Side chain choices in a minibinder against a Rhizobium acetyltransferase

An arginine on a strand, with another arginine beside it in the adjoining loop, is the most distinctive residue of the site considered here. The site also includes histidines and glycines, and it belongs to a GNAT superfamily N-acetyltransferase from Rhizobium.

The target had this sequence: MTIDIRMIRDRLPDDIADLESEARREGYSHIARLIDDWSAGAVRFERDGERLLGAYVDEAIVGVGGVTIEAAMPGALRMRRFYISPTMRGRGIGRMLALALLDHARSCCSIVTVHAGNADAAKFWESLGFQATGPDGHTHRLDLPRPGERDDPAVKDSRR

The starting minibinder, 63 residues long, had this one: MSPFERGLRKMPISAEVRREVLAVYERLKREGASQEEIEREILKVLDYKYDGTGPMVRRILAQ

In silico complex, binder last:
């Protein structure tokens, strides 16, 4: 089984509706909101730093996730609209999507935020190194090192 | 305090958003809105800033 991570740009794939139906059956509304906002032209992940990715198996979309500008924190990005089909969970697809988004985010910002809507979501983001914060519009953040900022040999490290 | 307000206070959301959601809830209850309409309108507010809140909102409303 090959998992393919692709950028979604000009249009949503037609079968994203299947993902929305699965999300709705689990009680989630944020994938319907993704589709509605895209249709209205309100949010198409087009601002600098924004990106929407799909995860595909056998040319069928099985997951989606993106980053938008974090309005509450200038210079930060926010994980948004993240969902993996329940029939494809437990295969590392969510981790692959999130890491691809973080790899992109590392090139354009130093902080990524997310709101974890439940305990399972919180555990997922924490497993990627996100740290819990206060409830000021997001629940977690991850500080991203910029190229060359980590392990500067001239810097004394208090960890020693 | 209503069961809805008690449950809402346990959610990891800002005080400002909590006040907005509660105001929407109380208005719709006064107007006799269905549980489905209340759920929909609350999730419009919450999904502006948050993702994945639907199951918890639905659980709180069912109390």
């Amino acid at each position: 089984m090959t998992i393919d991570i692709r950028m979604i740009r000009d249009r949503l794939p037609d079968d994203i509706a299947d993902l929305e139906s699965e999300a709705r059956r689990e009680g989630y509304s944020h994938i319907a909101r993704l589709i509605d906002d895209w249709s209205a032209g309100a949010v198409r992940f087009e601002r600098d730093g924004e990106r929407l990715l799909g995860a595909y198996v056998d040319e069928a979309i099985v997951g989606v996730g993106g980053v938008t500008i974090e309005a509450a924190m200038p210079g930060a990005l926010r994980m948004r609209r993240f969902y993996i089909s329940p029939t494809m969970r437990g295969r590392g697809i969510g981790r692959m999507l999130a890491l691809a988004l973080l790899d992109h985010a590392r090139s354009c910002c130093s902080i990524v935020t997310v709101h974890a809507g439940n305990a399972d979501a919180a555990k997922f983001w924490e497993s990627l190194g996100f740290q819990a914060t206060g409830p000021d519009g997001h629940t977690h953040r991850l500080d991203l090192p910029r190229p060359g900022e980590r392990d500067d040999p001239a810097v004394k490290d208090s960890r020693r | 305090m209503s069961p809805f307000e008690r449950g809402l206070r346990k959610m990891p959301i800002s005080a400002e958003v909590r006040r907005e959601v509660l105001a929407v809830y109380e208005r719709l209850k006064r107007e006799g809105a269905s549980q489905e309409e209340i759920e929909r309108e609350i999730l419009k507010v919450l999904d502006y800033k948050y993702d994945g809140t639907g199951p918890m909102v639905r659980r709180i409303l069912a109390q």

Each variant carried one mutation and was compared with the template, meaning the best design up to that point. All structures, and all verdicts of stronger or weaker binding, were computed rather than measured.

The first variant changed the binder's Thr53 to Leu, in the fourth helix, and predicted binding was stronger. The starting design could not be placed reliably on the target, so the threonine had no contacts to compare. Leu53 rested against the target's His115 and Gly117. Leucine is longer than threonine and lacks its hydroxyl, which probably suited a surface formed by a histidine ring and the bare backbone of a glycine. This variant became the template.

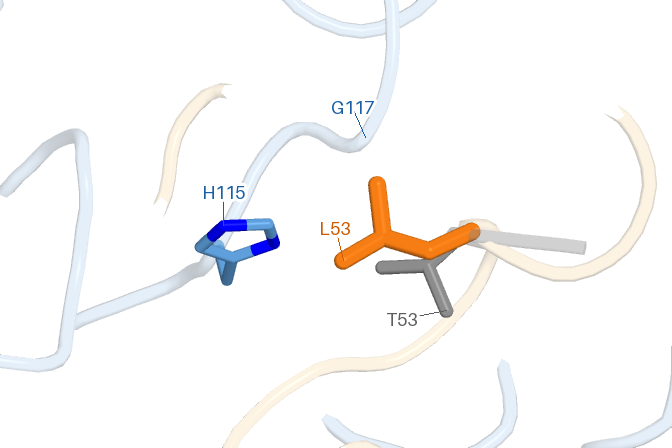
Binder Thr53 to Leu beside target His115 and Gly117, with the old side chain in gray, the new one in orange and the target's residues in blue. In every panel, a dashed line is a polar contact in that particular model; some don't hold up in repeat predictions, and the text doesn't count them.

Changing Asp51 to Tyr, in the loop between the binder's third and fourth helices, made predicted binding much weaker. The aspartate had nestled against the target's His30, Arg80 and Arg81, forming salt bridges with both arginines and a hydrogen bond to the backbone of Arg81. With tyrosine, no dependable complex emerged. A neutral aromatic ring cannot pair with positive charges as a carboxylate does, and it may also have been too large for the space. Asp51 stayed.

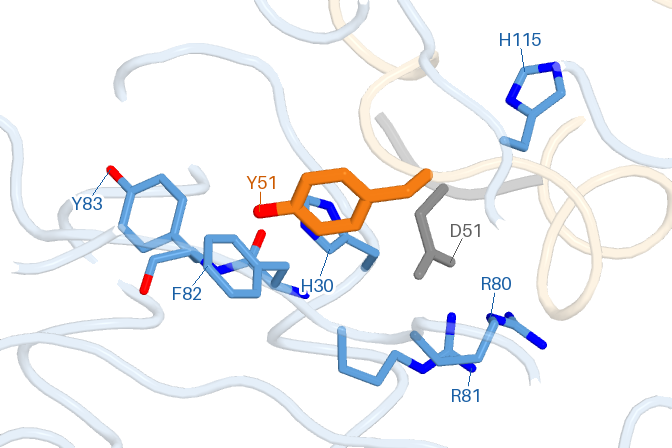
Binder Asp51 to Tyr, overlaid on the template's pose, among target residues including His30, Arg80 and Arg81.

In the same binder loop, Tyr50 to Gln gave far weaker predicted binding. Tyr50 had lain against the target's His115 and Gly137, whereas the glutamine variant had no well-defined position on the target. Glutamine can form hydrogen bonds as tyrosine does, but it has no broad, rigid ring, and that was probably what this patch required. The template was unchanged.

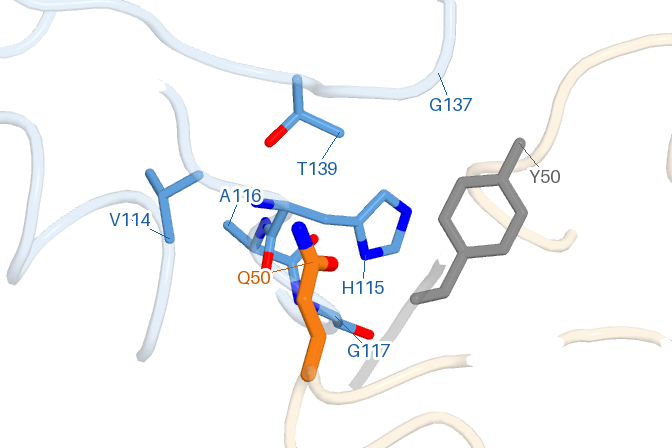
Binder Tyr50 to Gln, overlaid on the template's pose, with target His115, Gly137 and their neighbours.

Predicted binding was also much weaker after Asp47 to Pro, in the binder's third helix. Asp47 had made a hydrogen bond to the target's Ser29 and a backbone hydrogen bond with its Arg80. The proline variant's placement was too uncertain to read contacts from. Proline has neither a polar side chain nor a backbone amide hydrogen, and it tends to distort helices, so a lost bond, a changed shape or both could have been responsible. The mutation was dropped.

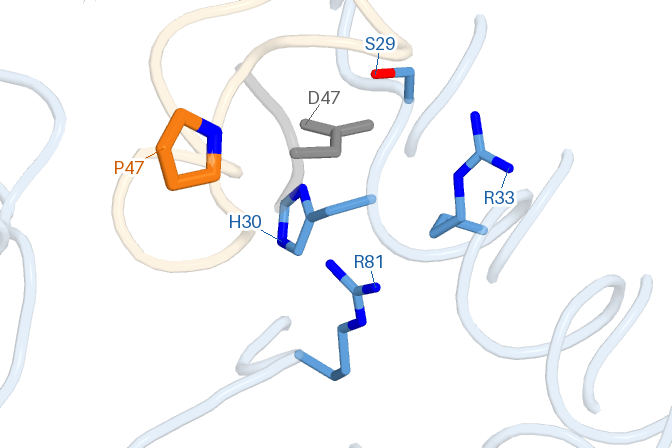
Binder Asp47 to Pro, overlaid on the template's pose, near target Ser29, His30, Arg33 and Arg81.

The next variant took the binder's Tyr50 to Glu, and it was predicted to bind far more weakly. The ring's contacts with target His115 and Gly137 gave way to a complex with no trustworthy arrangement. An acid might seem a natural match for a site rich in arginine, but this position faced a histidine and a glycine, where charge apparently could not substitute for packing. Tyr50 was retained.

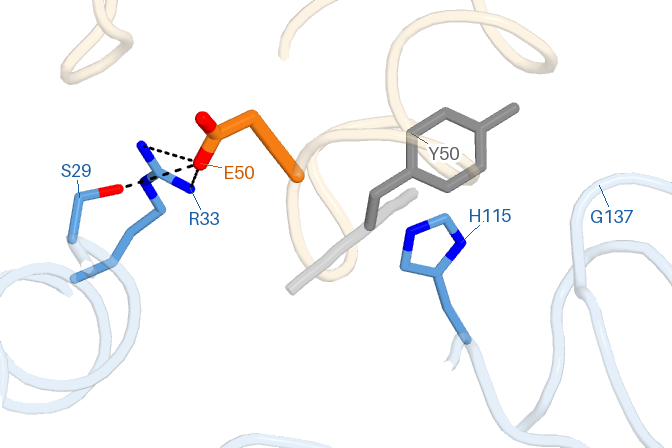
Binder Tyr50 to Glu, shown with target Ser29, Arg33, His115 and Gly137.

With the binder's Tyr50 to Thr, predicted binding was again much weaker, and the template stood. Threonine is short and branched, and probably could not span the target's His115 and Gly137 as tyrosine had, although the modelled complex was too doubtful to show this. An amide, an acid and a small alcohol had now fared alike, suggesting that the loss of the large aromatic side chain was the common cause.

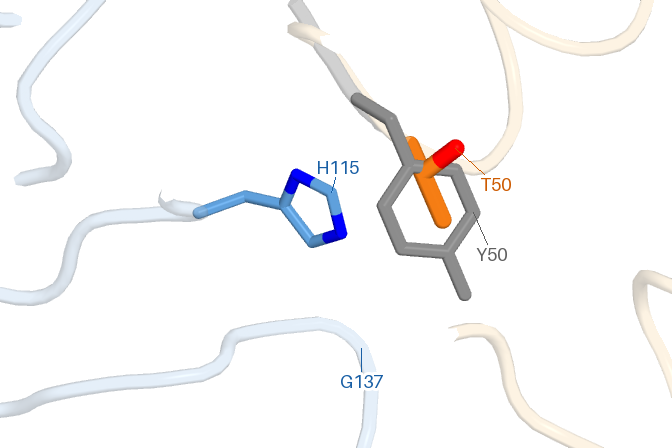
Binder Tyr50 to Thr, overlaid on the template's pose, beside target His115 and Gly137.

Mutating Arg58 to Gly, in the binder's fourth helix, weakened predicted binding greatly. The arginine had leaned on the target's Gly27, and without it the binder found no clear seat. Since the target's glycine has no side chain to extend, the binder presumably had to supply the reach. Glycine also favors helices poorly and may have loosened the segment carrying Leu53. Arg58 was kept.

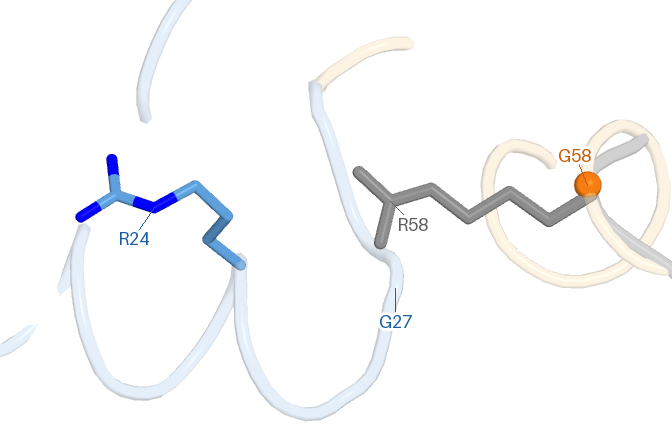
Binder Arg58 to Gly, overlaid on the template's pose, near target Arg24 and Gly27.

In the binder's third helix, Lys44 to Tyr led to far weaker predicted binding and was set aside. The lysine had only grazed the target's Arg33, yet the tyrosine variant could not be positioned with any certainty. So slight a contact does not explain so large a loss. A rigid ring may have fitted poorly where a flexible chain could bend away.

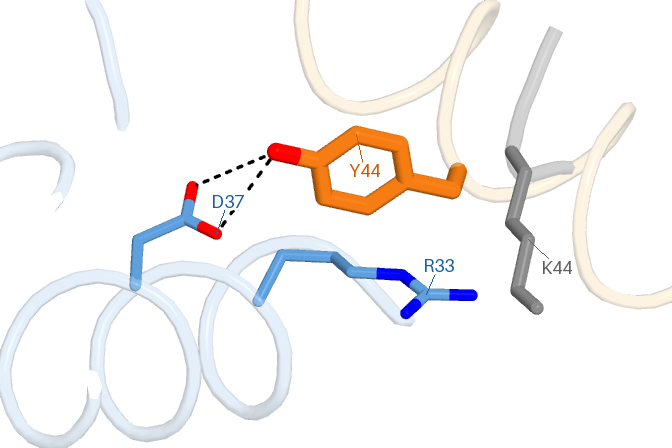
Binder Lys44 to Tyr, shown with target Arg33 and Asp37.

Much weaker predicted binding followed Pro55 to Leu, early in the binder's fourth helix. Pro55 had fitted against the target's Gly27 and Tyr28, while the leucine variant gave no reliable picture of the interface. Both side chains are nonpolar, so hydrophobic character alone seemed insufficient. Proline's compact ring often sits well against aromatic residues, and its restricted backbone may have helped shape the start of the helix. The template kept its proline.

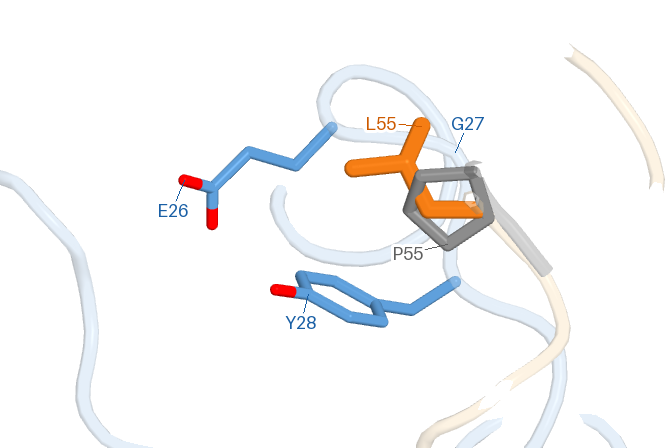
Binder Pro55 to Leu, overlaid on the template's pose, beside target Glu26, Gly27 and Tyr28.

Another variant changed the binder's Leu53 to Tyr, and predicted binding became far weaker. Leucine had covered the target's His115 and Gly117, but with tyrosine the placement was uncertain, as it had been with the original threonine. Together, these residues suggested a preference for a medium-sized nonpolar side chain, with threonine perhaps too short or polar and tyrosine too bulky. Leu53 remained.

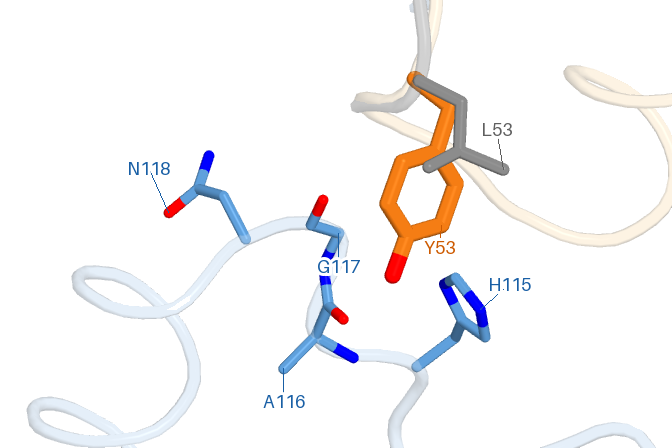
Binder Leu53 to Tyr, overlaid on the template's pose, along target His115, Ala116, Gly117 and Asn118.

The binder carrying Asp51 to Gly was predicted to bind much more weakly and was not carried forward. Glycine removed the side chain that had met the target's His30 and bridged its Arg80 and Arg81, and no convincing complex remained. Excess bulk could not be the cause here. Since a larger and a smaller residue both did badly, the missing carboxylate was the simplest shared explanation.

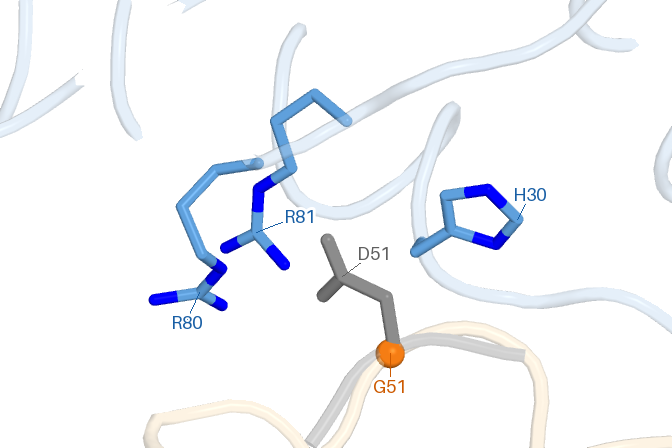
Binder Asp51 to Gly, overlaid on the template's pose, with target His30, Arg80 and Arg81.

Ser14 to Glu, in a loop nearer the binder's amino terminus, made predicted binding stronger. Serine had just brushed the target's Pro135, whereas glutamate settled against its Gly137. Backbone hydrogen bonds also appeared elsewhere, between binder Tyr50 and target Arg81 and between binder Gly52 and target His30. Glu14 formed no salt bridge with the target, so its longer reach, perhaps with a small shift in how the binder sat, may have mattered more than its charge. This variant became the template.

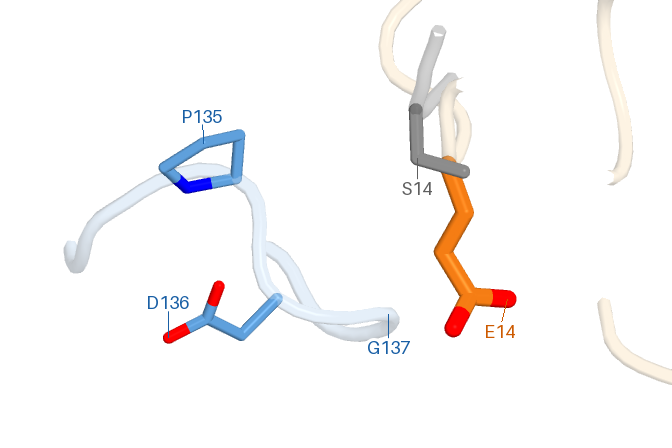
Binder Ser14 to Glu beside target Pro135, Asp136 and Gly137.

At the neighbouring binder loop position, Ile13 to Met left predicted binding far weaker. Isoleucine had made only glancing contact with the target's His115, and the methionine variant had no settled binding arrangement. The contacts do not account for this result, though the branched isoleucine may have steadied the loop better than flexible methionine could. Ile13 stayed in the template.

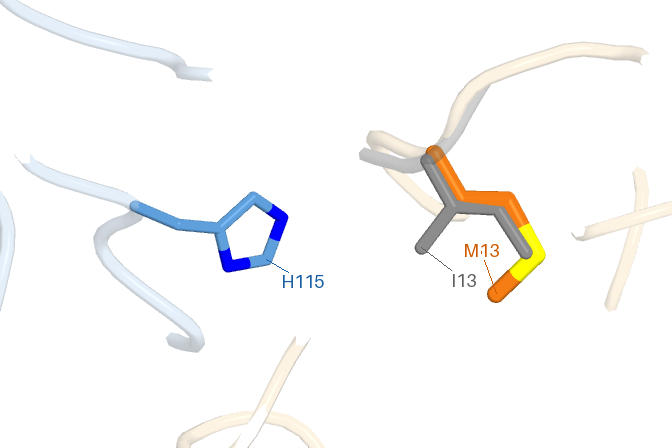
Binder Ile13 to Met, overlaid on the template's pose, near target His115.

Predicted binding grew stronger with Glu39 to Ala, in the binder's third helix. Neither residue made a lasting contact with the target, so the interface offered no direct explanation. Alanine strongly favors helices and might have stabilized the one that presents Asp47. The mutation joined Leu53 and Glu14 in the template.

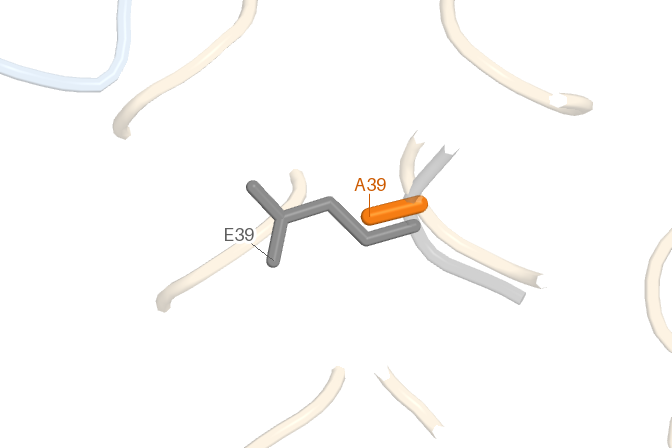
Binder Glu39 to Ala, with no target residue close enough to be drawn.

Further along that binder helix, Tyr48 to Val produced stronger predicted binding. Tyrosine had made a backbone hydrogen bond with the target's Arg80, and valine preserved it. A bond through the main chain needs no aromatic ring, which could explain why the change was tolerated, though not why it helped. Possibly the smaller side chain was easier to accommodate. Val48 was carried forward.

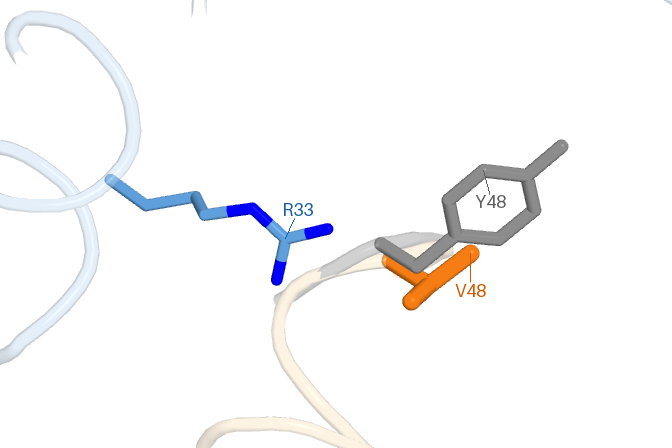
Binder Tyr48 to Val, shown with target Arg33.

Changing the binder's Pro55 to Asp made predicted binding much weaker. Proline's packing against the target's Gly27 and Tyr28 was replaced by a hydrogen bond to Tyr28, and the interface shifted elsewhere. Binder Pro12 now met target Thr139, binder Val48 met target Arg33, and binder Asp47 gained a hydrogen bond to the backbone of target His30. Meanwhile, binder Leu43 lost its contact with target Ser29, and binder Gly52 lost its backbone hydrogen bond with target His30. The new contacts apparently did not make up for proline's fit and rigidity, a reading consistent with the leucine variant at this position. Pro55 was kept.

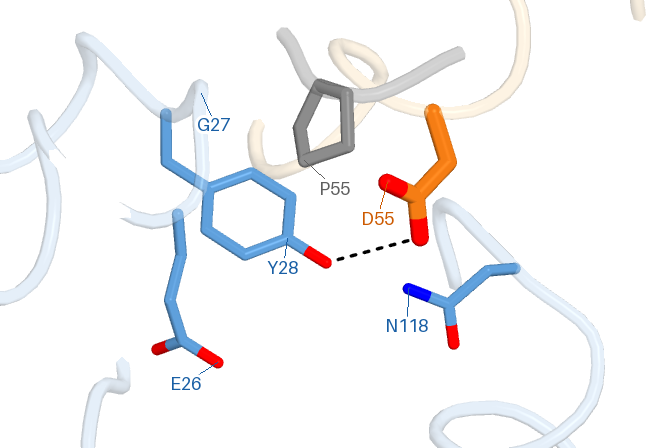
Binder Pro55 to Asp among target Glu26, Gly27, Tyr28 and Asn118.

The best design overall combined Thr53 to Leu, Ser14 to Glu, Glu39 to Ala and Tyr48 to Val. Its predicted binding was far stronger than that of the starting design, and its interface was modelled with confidence.

Its sequence was: MSPFERGLRKMPIEAEVRREVLAVYERLKREGASQEEIAREILKVLDVKYDGLGPMVRRILAQ

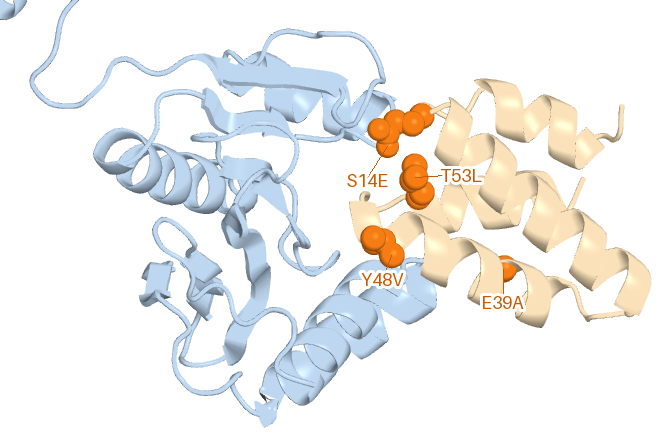
The whole final complex, with the target in pale blue, the binder in pale orange and the side chains that differ from the start as orange spheres.

Against this target, the predictions favored an interface carried by the binder's third and fourth helices and the loop between them. At its center, they favored aspartate at binder position 51 to pair with target Arg80 and Arg81, and the aromatic ring of Tyr50 against target His115. Around these, they favored a medium-sized nonpolar residue at 53 for target His115 and Gly117, proline at 55 for target Gly27 and Tyr28, a hydrogen-bonding aspartate at 47 for target Ser29, and the long arginine at 58 for target Gly27. Glutamate at binder position 14 extended the interface to target Gly137, while the smaller Ala39 and Val48 helped for less evident reasons.

The predictions disfavored removing the binder's carboxylate at 51, trading the ring at 50 for a smaller polar or acidic group, enlarging 53 to tyrosine, replacing the proline at 55, and putting proline at 47 or glycine at 58 within the helices. They also favored keeping the binder's Ile13 and Lys44, where light contact with the target did not mean that a residue was free to change.